Engineer: The target is a DUF1801 domain-containing protein from the Terrabacteria group: MATGKQHPHTAMPSTDELRELIARLHPHHEALYLATHALVLDAVPDVRSEVDLVDGSIGYGARQFGYGGWGMAALQAHKGYVSLFFMQGVELPDPDEVLEGSGKLLRHVKLRSVETLETRAVALRALLSAAKGLHAS

The starting antibody Fv, numbered sequentially along each chain, is: VH: QVQLVQSGAEVKKPGSSVKVSCKASGYFFDYLNINWVRQAPGQGLEWIGQIEPYDGDTNYNAKFQGRVTITVDKSTTTAYMELSSLRSEDTAVYFCAGSIEFYERRTLTYWGQGTTVTVSS VL: DIQMTQSPSSLSASVGDRVTITCKASQDIGDKLAWYQQKPGKAPKFLIYYADELKWGVPDRFSGSGSGTDFTLTISSLQPEDFATYFCQQAYSYPLTFGQGTKLEIK

The two are predicted to dock like this:
Amino acid sequence: MATGKQHPHTAMPSTDELRELIARLHPHHEALYLATHALVLDAVPDVRSEVDLVDGSIGYGARQFGYGGWGMAALQAHKGYVSLFFMQGVELPDPDEVLEGSGKLLRHVKLRSVETLETRAVALRALLSAAKGLHAS
Amino acid sequence: QVQLVQSGAEVKKPGSSVKVSCKASGYFFDYLNINWVRQAPGQGLEWIGQIEPYDGDTNYNAKFQGRVTITVDKSTTTAYMELSSLRSEDTAVYFCAGSIEFYERRTLTYWGQGTTVTVSS
Amino acid sequence: DIQMTQSPSSLSASVGDRVTITCKASQDIGDKLAWYQQKPGKAPKFLIYYADELKWGVPDRFSGSGSGTDFTLTISSLQPEDFATYFCQQAYSYPLTFGQGTKLEIK
């Protein structure tokens, strides 16, 4: 049996926890949330993810890539949008100026549609790659 | 999951000081601004001040400036609030509360269980 | 300092009632308003941020509205676990300030 090749099936795992996390959201947010999650997994294929049902979020890269327990990124649903947080976003190069926030560490991107996600996909993948590499030593 | 666990109740005499601790769970301490809020018996909530554990920046309510010191110990992920020159009107439940930029940065999203401080002769 | 004024200070209601609590800021705070629920002997529980956004896990019978100076918390169909004291809080500037609270009691 050959192994080591990328499977041709799904690029994004589907879980009951993920559906539960977004079950209260407008149907528009379900597609957007899942698409954004898939973008993260595609950009950082070796990232581990954890669902947090207390805050309604997915955390990425906890105790990976030199990050602590909150990891490198987090995805959170809000009433009118989905936010992708970069836990040390102030350190990331942002040539397309897509990052928002005024804190000392975090930056985020608010996404209100799959169209916006697609428009920003190249910038988001670059940010995710930079975040993964931020603590490489 | 963010959890804040506070030290136990204190009984103090007027003129003394009290130091209350607030232990935050885990690996997110640098992201969590720690606030202190008190509630006198039968009263509302009163903000005392905050600390940003990342760089130690503090902001105090002017009412308490000069009597309060808020600190952190990153190695134990614990914040402290010390209130000096205690008076009977400082009798209250003292809460620590965390804010994080996932929500509006000045909202108090995670709360400790509270610490009762009683100041009496 | 920004003063936050809640009304009413107390309210009696029955299970199933629709309840409205108001909060007024002494200046324009945009949408920087939070709501908390507090039961006797317990810490406040975070409910709403940005005036109208529910924290994950808060039942959707709760809703918030308003901007500027006038804000409202609504419970559309009161449940037994909703009898508590409710506080608004401005998140606009330091010092952070709270309304005086609204005690919601069973009729």
């Amino acid at each position: 049996m050959a192994t080591g090749k990328q499977h041709p099936h799904t690029a994004m795992p589907s879980t009951d926890e993920l559906r539960e996390l977004i079950a209260r959201l407008h149907p528009h947010h379900e597609a957007l949330y899942l698409a954004t999650h898939a973008l993260v997994l595609d950009a950082v294929p070796d990232v581990r993810s954890e669902v947090d049902l207390v805050d309604g979020s997915i955390g990425y890269g906890a105790r990976q890539f030199g990050y602590g327990g909150w990891g490198m990124a987090a995805l959170q649903a809000h009433k009118g949008y989905v936010s992708l947080f970069f836990m040390q976003g102030v350190e990331l190069p942002d040539p397309d100026e897509v990052l928002e926030g005024s804190g000392k560490l975090l930056r985020h991107v608010k996404l209100r549609s799959v169209e916006t996600l697609e428009t920003r996909a190249v910038a988001l993948r670059a940010l995710l790659s930079a975040a993964k590499g931020l603590h490489a030593s | 999951q963010v959890q804040l666990v506070q030290s136990g109740a204190e009984v103090k005499k007027p003129g003394s000081s009290v130091k209350v601790s607030c232990k935050a769970s885990g690996y997110f301490f640098d992201y969590l601004n720690i606030n202190w809020v008190r509630q006198a018996p039968g009263q509302g909530l009163e903000w005392i001040g905050q600390i940003e554990p990342y760089d130690g920046d503090t902001n105090y309510n002017a009412k308490f400036q000069g009597r309060v010191t808020i600190t952190v110990d990153k190695s134990t992920t614990t914040a402290y609030m010390e209130l000096s020159s205690l008076r009977s009107e400082d009798t209250a439940v003292y809460f620590c509360a965390g804010s994080i930029e996932f929500y509006e940065r000045r909202t108090l999203t995670y709360w400790g269980q509270g610490t009762t401080v009683t100041v009496s002769s | 300092d920004i003063q936050m004024t809640q009304s009413p200070s107390s309210l009696s209601a029955s299970v199933g009632d629709r309840v409205t609590i108001t909060c007024k800021a002494s200046q324009d705070i945009g949408d920087k308003l939070a709501w908390y629920q507090q039961k006797p002997g317990k810490a406040p529980k975070f409910l709403i941020y940005y005036a109208d956004e529910l924290k994950w896990g808060v039942p959707d019978r709760f809703s918030g509205s308003g901007s500027g100076t006038d804000f409202t918390l609504t419970i559309s169909s009161l449940q037994p676990e909703d009898f508590a004291t409710y506080f608004c809080q401005q998140a606009y500037s330091y010092p952070l300030t709270f309304g005086q609270g609204t005690k919601l009691e069973i009729k």

Analyst: All structures and binding outcomes here are computational predictions, and none has been measured.

Engineer: What does VH Y31F+E101T do?

Analyst: It is predicted to diminish binding sharply. VH Y31, in CDR-H1, lies against target M87, L105 and L106 and hydrogen-bonds to the M87 backbone. VH E101, in CDR-H3, bonds to the backbone of target S102 and G103. Phenylalanine lacks the hydroxyl and threonine has less reach, but the variant cannot be placed reliably, so the cause is uncertain.

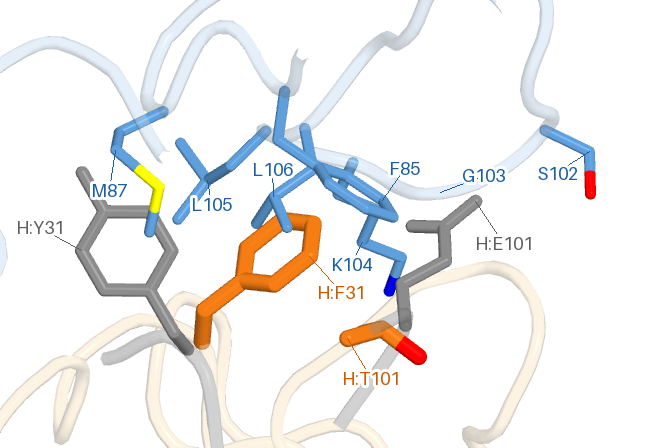
VH Y31F+E101T overlaid on the earlier pose near target M87, S102 and G103, with old side chains gray, new ones orange and target residues blue. Dashes in these pictures mark polar contacts in a single prediction; the text counts only contacts that most of the models share.

Engineer: How about VH E52W+D55W, in CDR-H2?

Analyst: Computed binding goes far down. Both acids form salt bridges with target K104, which tryptophan cannot do. The antibody shifts, leaving VH W52 without a lasting partner and VH W55 against target H78 and F85. Losing the charge pairing and adding bulk probably both cost something.

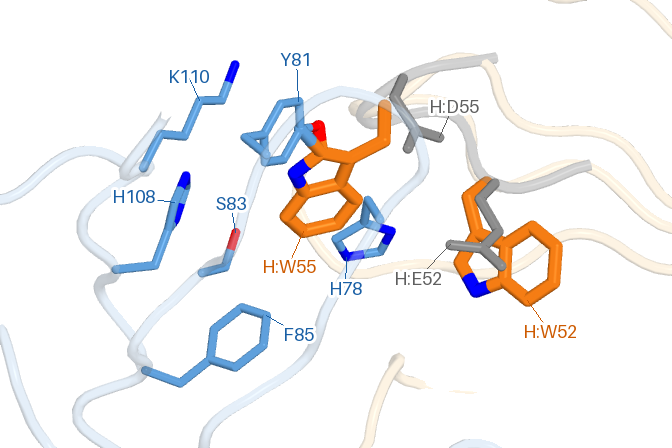
VH E52W+D55W near target H78 and F85, with the old binder overlaid on the new pose.

Engineer: And VH F102L with VL Y50P?

Analyst: That variant is far inferior by the score. VH F102 nestles among target W70, A74, F85, M87 and L106, while VL Y50 only grazes target Y81. No dependable pose emerges. Leucine may underfill that hydrophobic patch, or proline may distort CDR-L2.

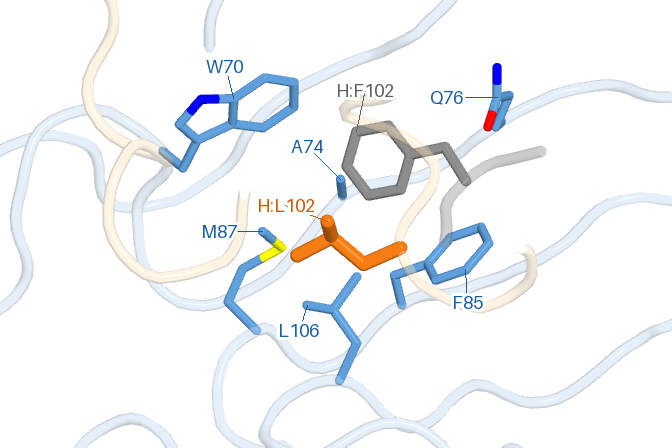
VH F102L overlaid on the earlier pose, among target W70, F85, M87 and L106.

Engineer: What comes of VH E101D with VL W56I?

Analyst: The pair is expected to hurt. The shorter VH D101 loses the backbone bonds to target S102 and G103. VL W56 spreads across target L21 and L53 through G56, whereas isoleucine reaches only target D55, and the pose moves. Either loss of reach could be responsible.

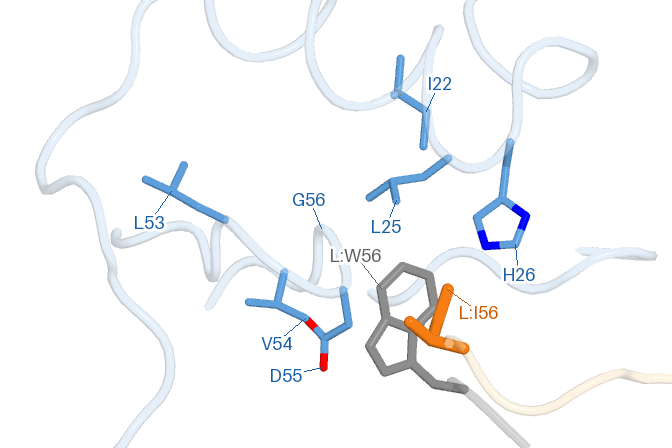
VL W56I beside target L53, V54, D55 and G56.

Engineer: What about VH R105P with VL E53D?

Analyst: This is predicted to boost binding, and it becomes the working design. The contacts do not show why. VH R105 only skims target S102 and G103, and proline makes no lasting contact. VL D53 gives up the glutamate's bond to the target K79 backbone, while VH Y103 gains contact with target Q76. Proline might stiffen CDR-H3 usefully, but that is conjecture.

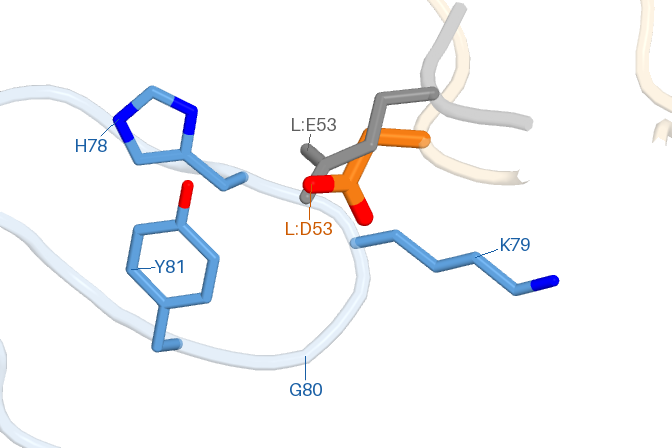
VL E53D near target H78, K79, G80 and Y81.

Engineer: On that background, how does VH Y31H+E101N fare?

Analyst: It is predicted to bind much worse, with no trustworthy pose. Histidine is smaller and more polar than the tyrosine resting on target W70, M87, L105 and L106. Asparagine is shorter than the glutamate reaching the target S102 and G103 backbone. Either could be a poor fit.

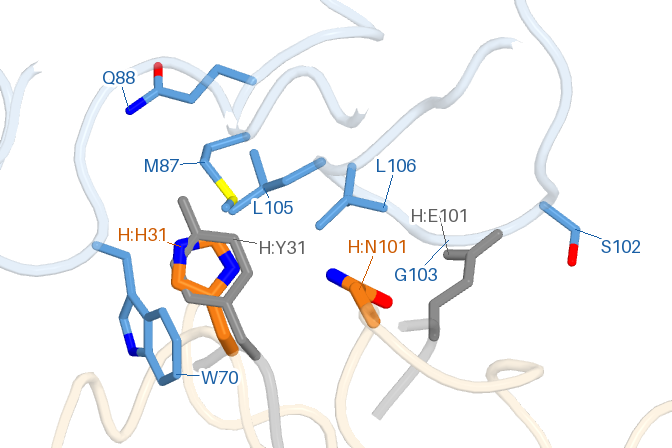
VH Y31H+E101N near target W70, M87, S102 and G103.

Engineer: What happens with VH Y27H+Y54L?

Analyst: Computed binding is about level, so the working design stays. VH H27 touches target G69 where tyrosine touched W70. VH L54 keeps the tyrosine's contacts with target K104 and L105, suggesting that a nonaromatic hydrophobic side chain can serve there.

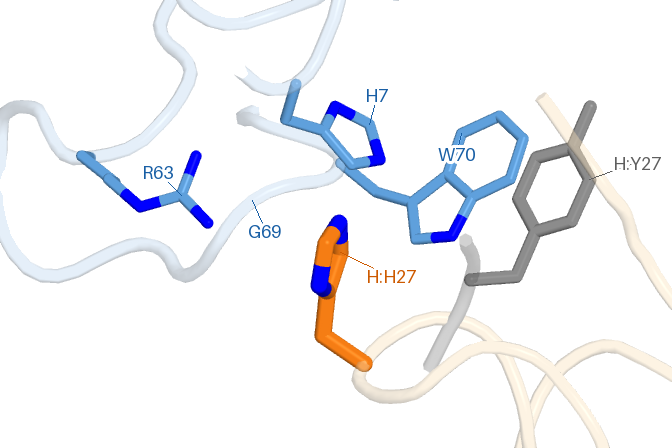
VH Y27H near target G69 and W70, with the old binder overlaid on the new pose.

Engineer: And VH T109A with VL Y94L?

Analyst: The variant is superior by the score and is carried forward. Neither CDR3 position holds a stable contact with the target, before or after, so any effect is presumably indirect. Elsewhere, VH V2 meets target W70 and VL D52 gains a salt bridge with target K79, although VL K55 loses its bridge to target D55.

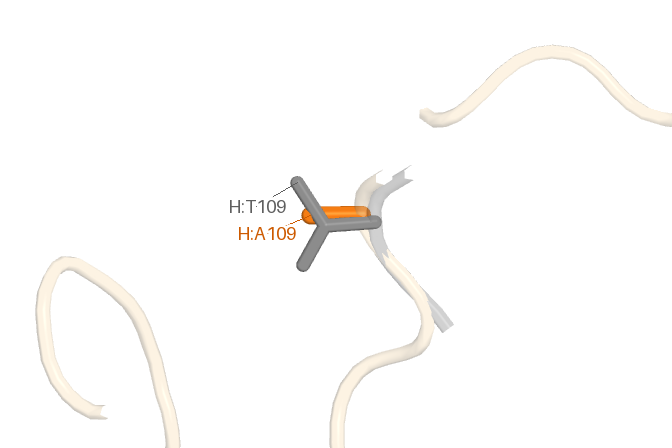
VH T109A, with no target residue close enough to be drawn.

Engineer: What does VH F28A+D30I do in CDR-H1?

Analyst: Computed binding goes up, making this the working design. VH I30 rests against target L105, which the aspartate hardly reached, and a hydrophobic side chain plausibly suits that leucine better than a charge. VH A28 still touches target W70, and VH Y27 joins it, while VH Y31 loses its bond to the target M87 backbone. Neither mutation can be credited alone.

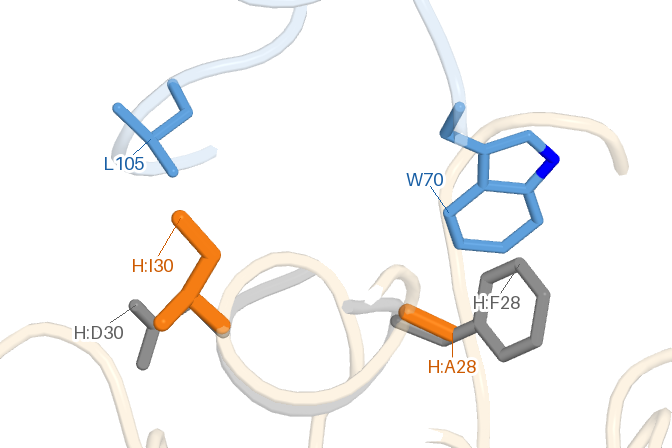
VH F28A+D30I beside target W70 and L105.

Engineer: How about VH Y31R with VL D52S?

Analyst: These are expected to hurt badly. VH R31 still touches target W70 and L105 but loses M87, and serine removes the VL D52 salt bridge with target K79. VH I30 also comes off target L105. Putting a charge on a hydrophobic patch and breaking an ion pair are both plausible causes.

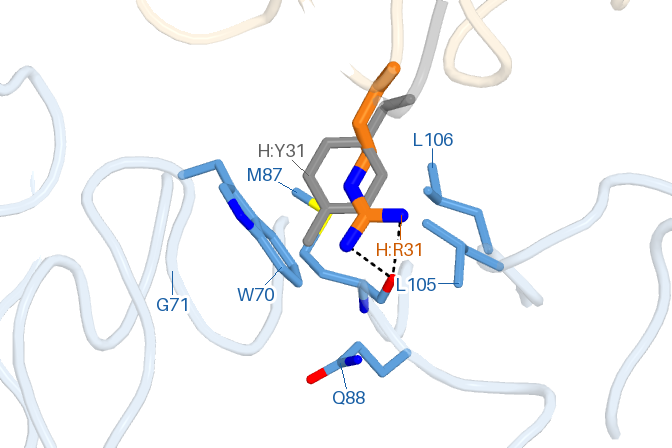
VH Y31R near target W70, M87 and L105.

Engineer: What is the outcome of VH E52D+E104G?

Analyst: Predicted binding is essentially unchanged, and the mutations are not kept. VH D52 preserves the salt bridge with target K104, so charge seems to matter more than length there. VH position 104 has no persistent target contact as either residue.

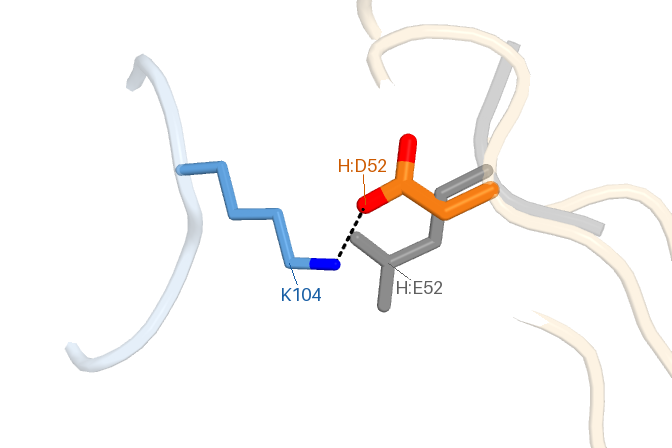
VH E52D beside target K104.

Engineer: And VL Y49P+D53A?

Analyst: Computed binding drops steeply, and no reliable pose is found. VL Y49, a framework residue, lies against target H78 and hydrogen-bonds to it. In the working design, VL D53 now touches target H78 and K79 and bonds to the K79 backbone. Neither new side chain can form those bonds, and proline may also disturb the strand.

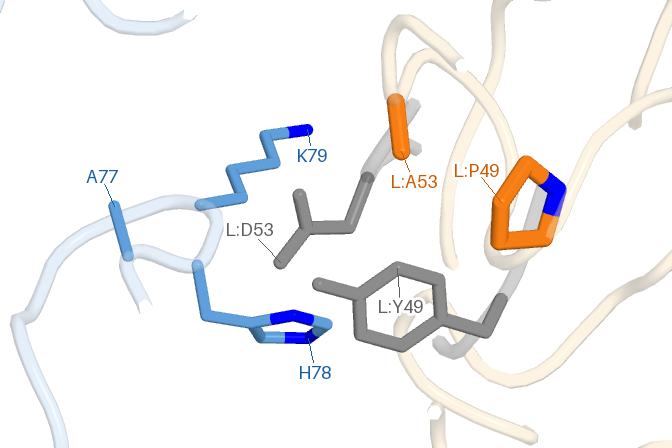
VL Y49P+D53A near target A77, H78 and K79.

Engineer: What about VH Y103R with VL D53W?

Analyst: It is far inferior by the score. VH Y103 hydrogen-bonds to target D55. Arginine could in principle pair with that acid, but the complex is too uncertain to show it. Tryptophan also replaces the small VL acid beside target H78 and K79 with a bulky ring, so the blame cannot be divided.

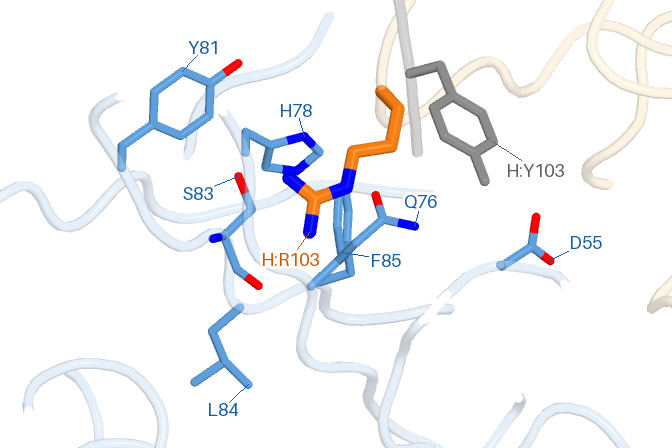
VH Y103R overlaid on the earlier pose, near target D55, Q76 and H78.

Engineer: How does VH Y103F with VL D52N compare?

Analyst: It is predicted to bind worse. Without the hydroxyl, VH F103 loses the hydrogen bond to target D55 and only brushes it. Without the charge, VL N52 loses the salt bridge to target K79. VL K55 regains its bridge to target D55, apparently without making up the difference. Shapes change little, which points to the polar groups.

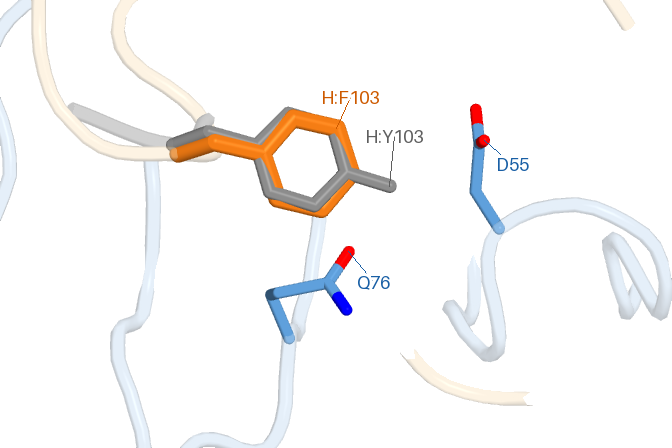
VH Y103F near target D55 and Q76.

Engineer: And VH Y54E with VL W56L?

Analyst: The pair is predicted to diminish binding. VH E54 still touches target K104 and L105, though it forms no salt bridge. VL W56 covers target L21, R24, L53 and G56, and leucine retains only G56. The missing broad ring is the likelier cause, but the added acid could contribute.

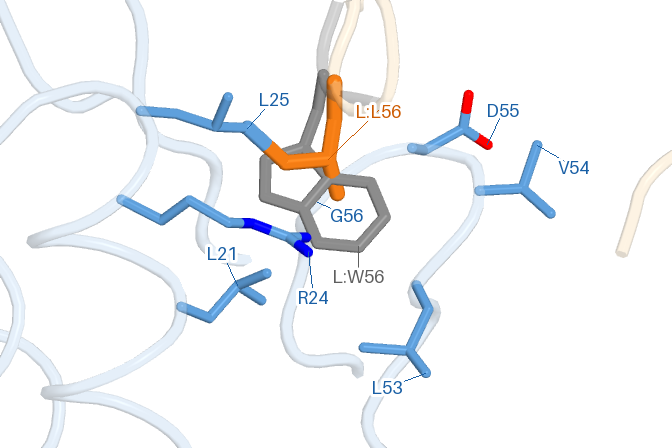
VL W56L near target L21, R24, L53 and G56.

Engineer: What does VH L32V with VL D53Y give?

Analyst: Computed binding goes down a long way. VH L32 has only a glancing contact with target W70, which valine loses. VL Y53 lies against target Y81, giving up H78 and the K79 backbone bond. A large ring probably fits poorly there, although valine could also alter how CDR-H1 sits.

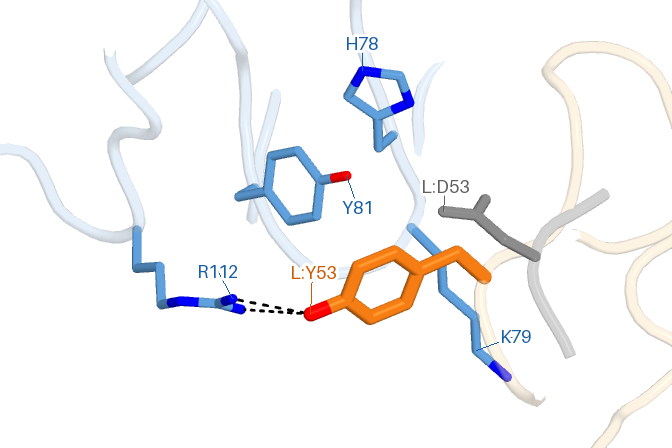
VL D53Y near target H78, K79 and Y81.

Engineer: And VH Y31S+Y110K?

Analyst: That is expected to hurt greatly. VH S31 keeps target W70 but loses M87 and L105, and VH I30 also loses target L105. VH K110 trades the tyrosine's hydrogen bond and packing at target D55 for a salt bridge. The new ion pair apparently cannot offset the lost aromatic surface.

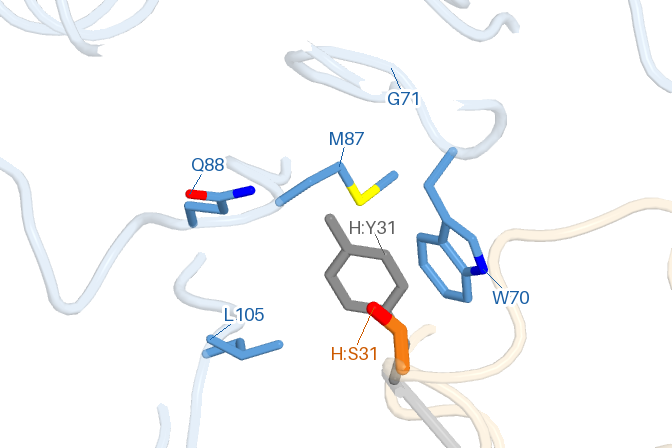
VH Y31S near target W70, M87 and L105.

Engineer: Which design is best overall?

Analyst: The one carrying VH F28A+D30I+R105P+T109A and VL E53D+Y94L. It is predicted to bind far better than the start, and its interface is modelled with confidence.

Its sequence is: VH: QVQLVQSGAEVKKPGSSVKVSCKASGYAFIYLNINWVRQAPGQGLEWIGQIEPYDGDTNYNAKFQGRVTITVDKSTTTAYMELSSLRSEDTAVYFCAGSIEFYEPRTLAYWGQGTTVTVSS VL: DIQMTQSPSSLSASVGDRVTITCKASQDIGDKLAWYQQKPGKAPKFLIYYADDLKWGVPDRFSGSGSGTDFTLTISSLQPEDFATYFCQQAYSLPLTFGQGTKLEIK

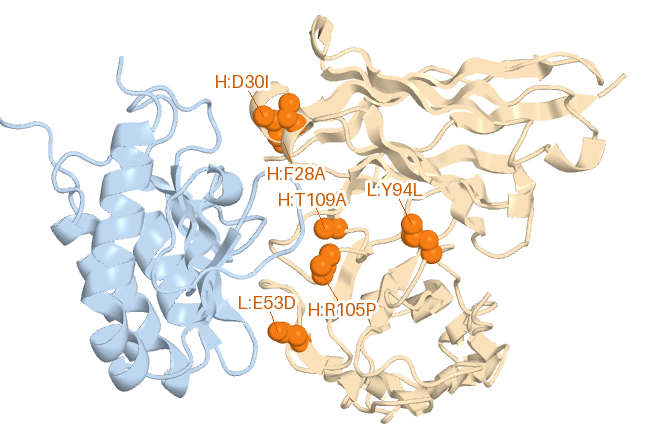
The final complex, with the target pale blue, the binder pale orange and side chains that differ from the start as orange spheres.

Engineer: So what does this target want from a binder?

Analyst: The predictions favor hydrophobic cover over target W70, F85, M87, L105 and L106, supplied by aromatic VH Y31 and F102 with VH I30 and I100 alongside. They also favor a broad tryptophan at VL 56, spanning target L21, R24, L53 and G56.

Around these, they favor matched polar groups. Acids at VH 52, 55 and 57 surround target K104, and VH 52 accepts either length. VL D52 and the small acid VL D53 meet target K79, and the longer VH E101 reaches the target S102 backbone. Tyrosines at VH 103 and 110 hydrogen-bond to target D55, as VL Y49 does to target H78.

The predictions argue against replacing VH Y31, shortening VH E101, shrinking VH F102 or VL W56, neutralizing the acids that face lysines, and putting large rings at VL 53 or prolines at VL 49 and 50. The gains come from the rim of the interface and from positions with little direct contact. Because the mutations all come in pairs, each single-position preference remains an inference.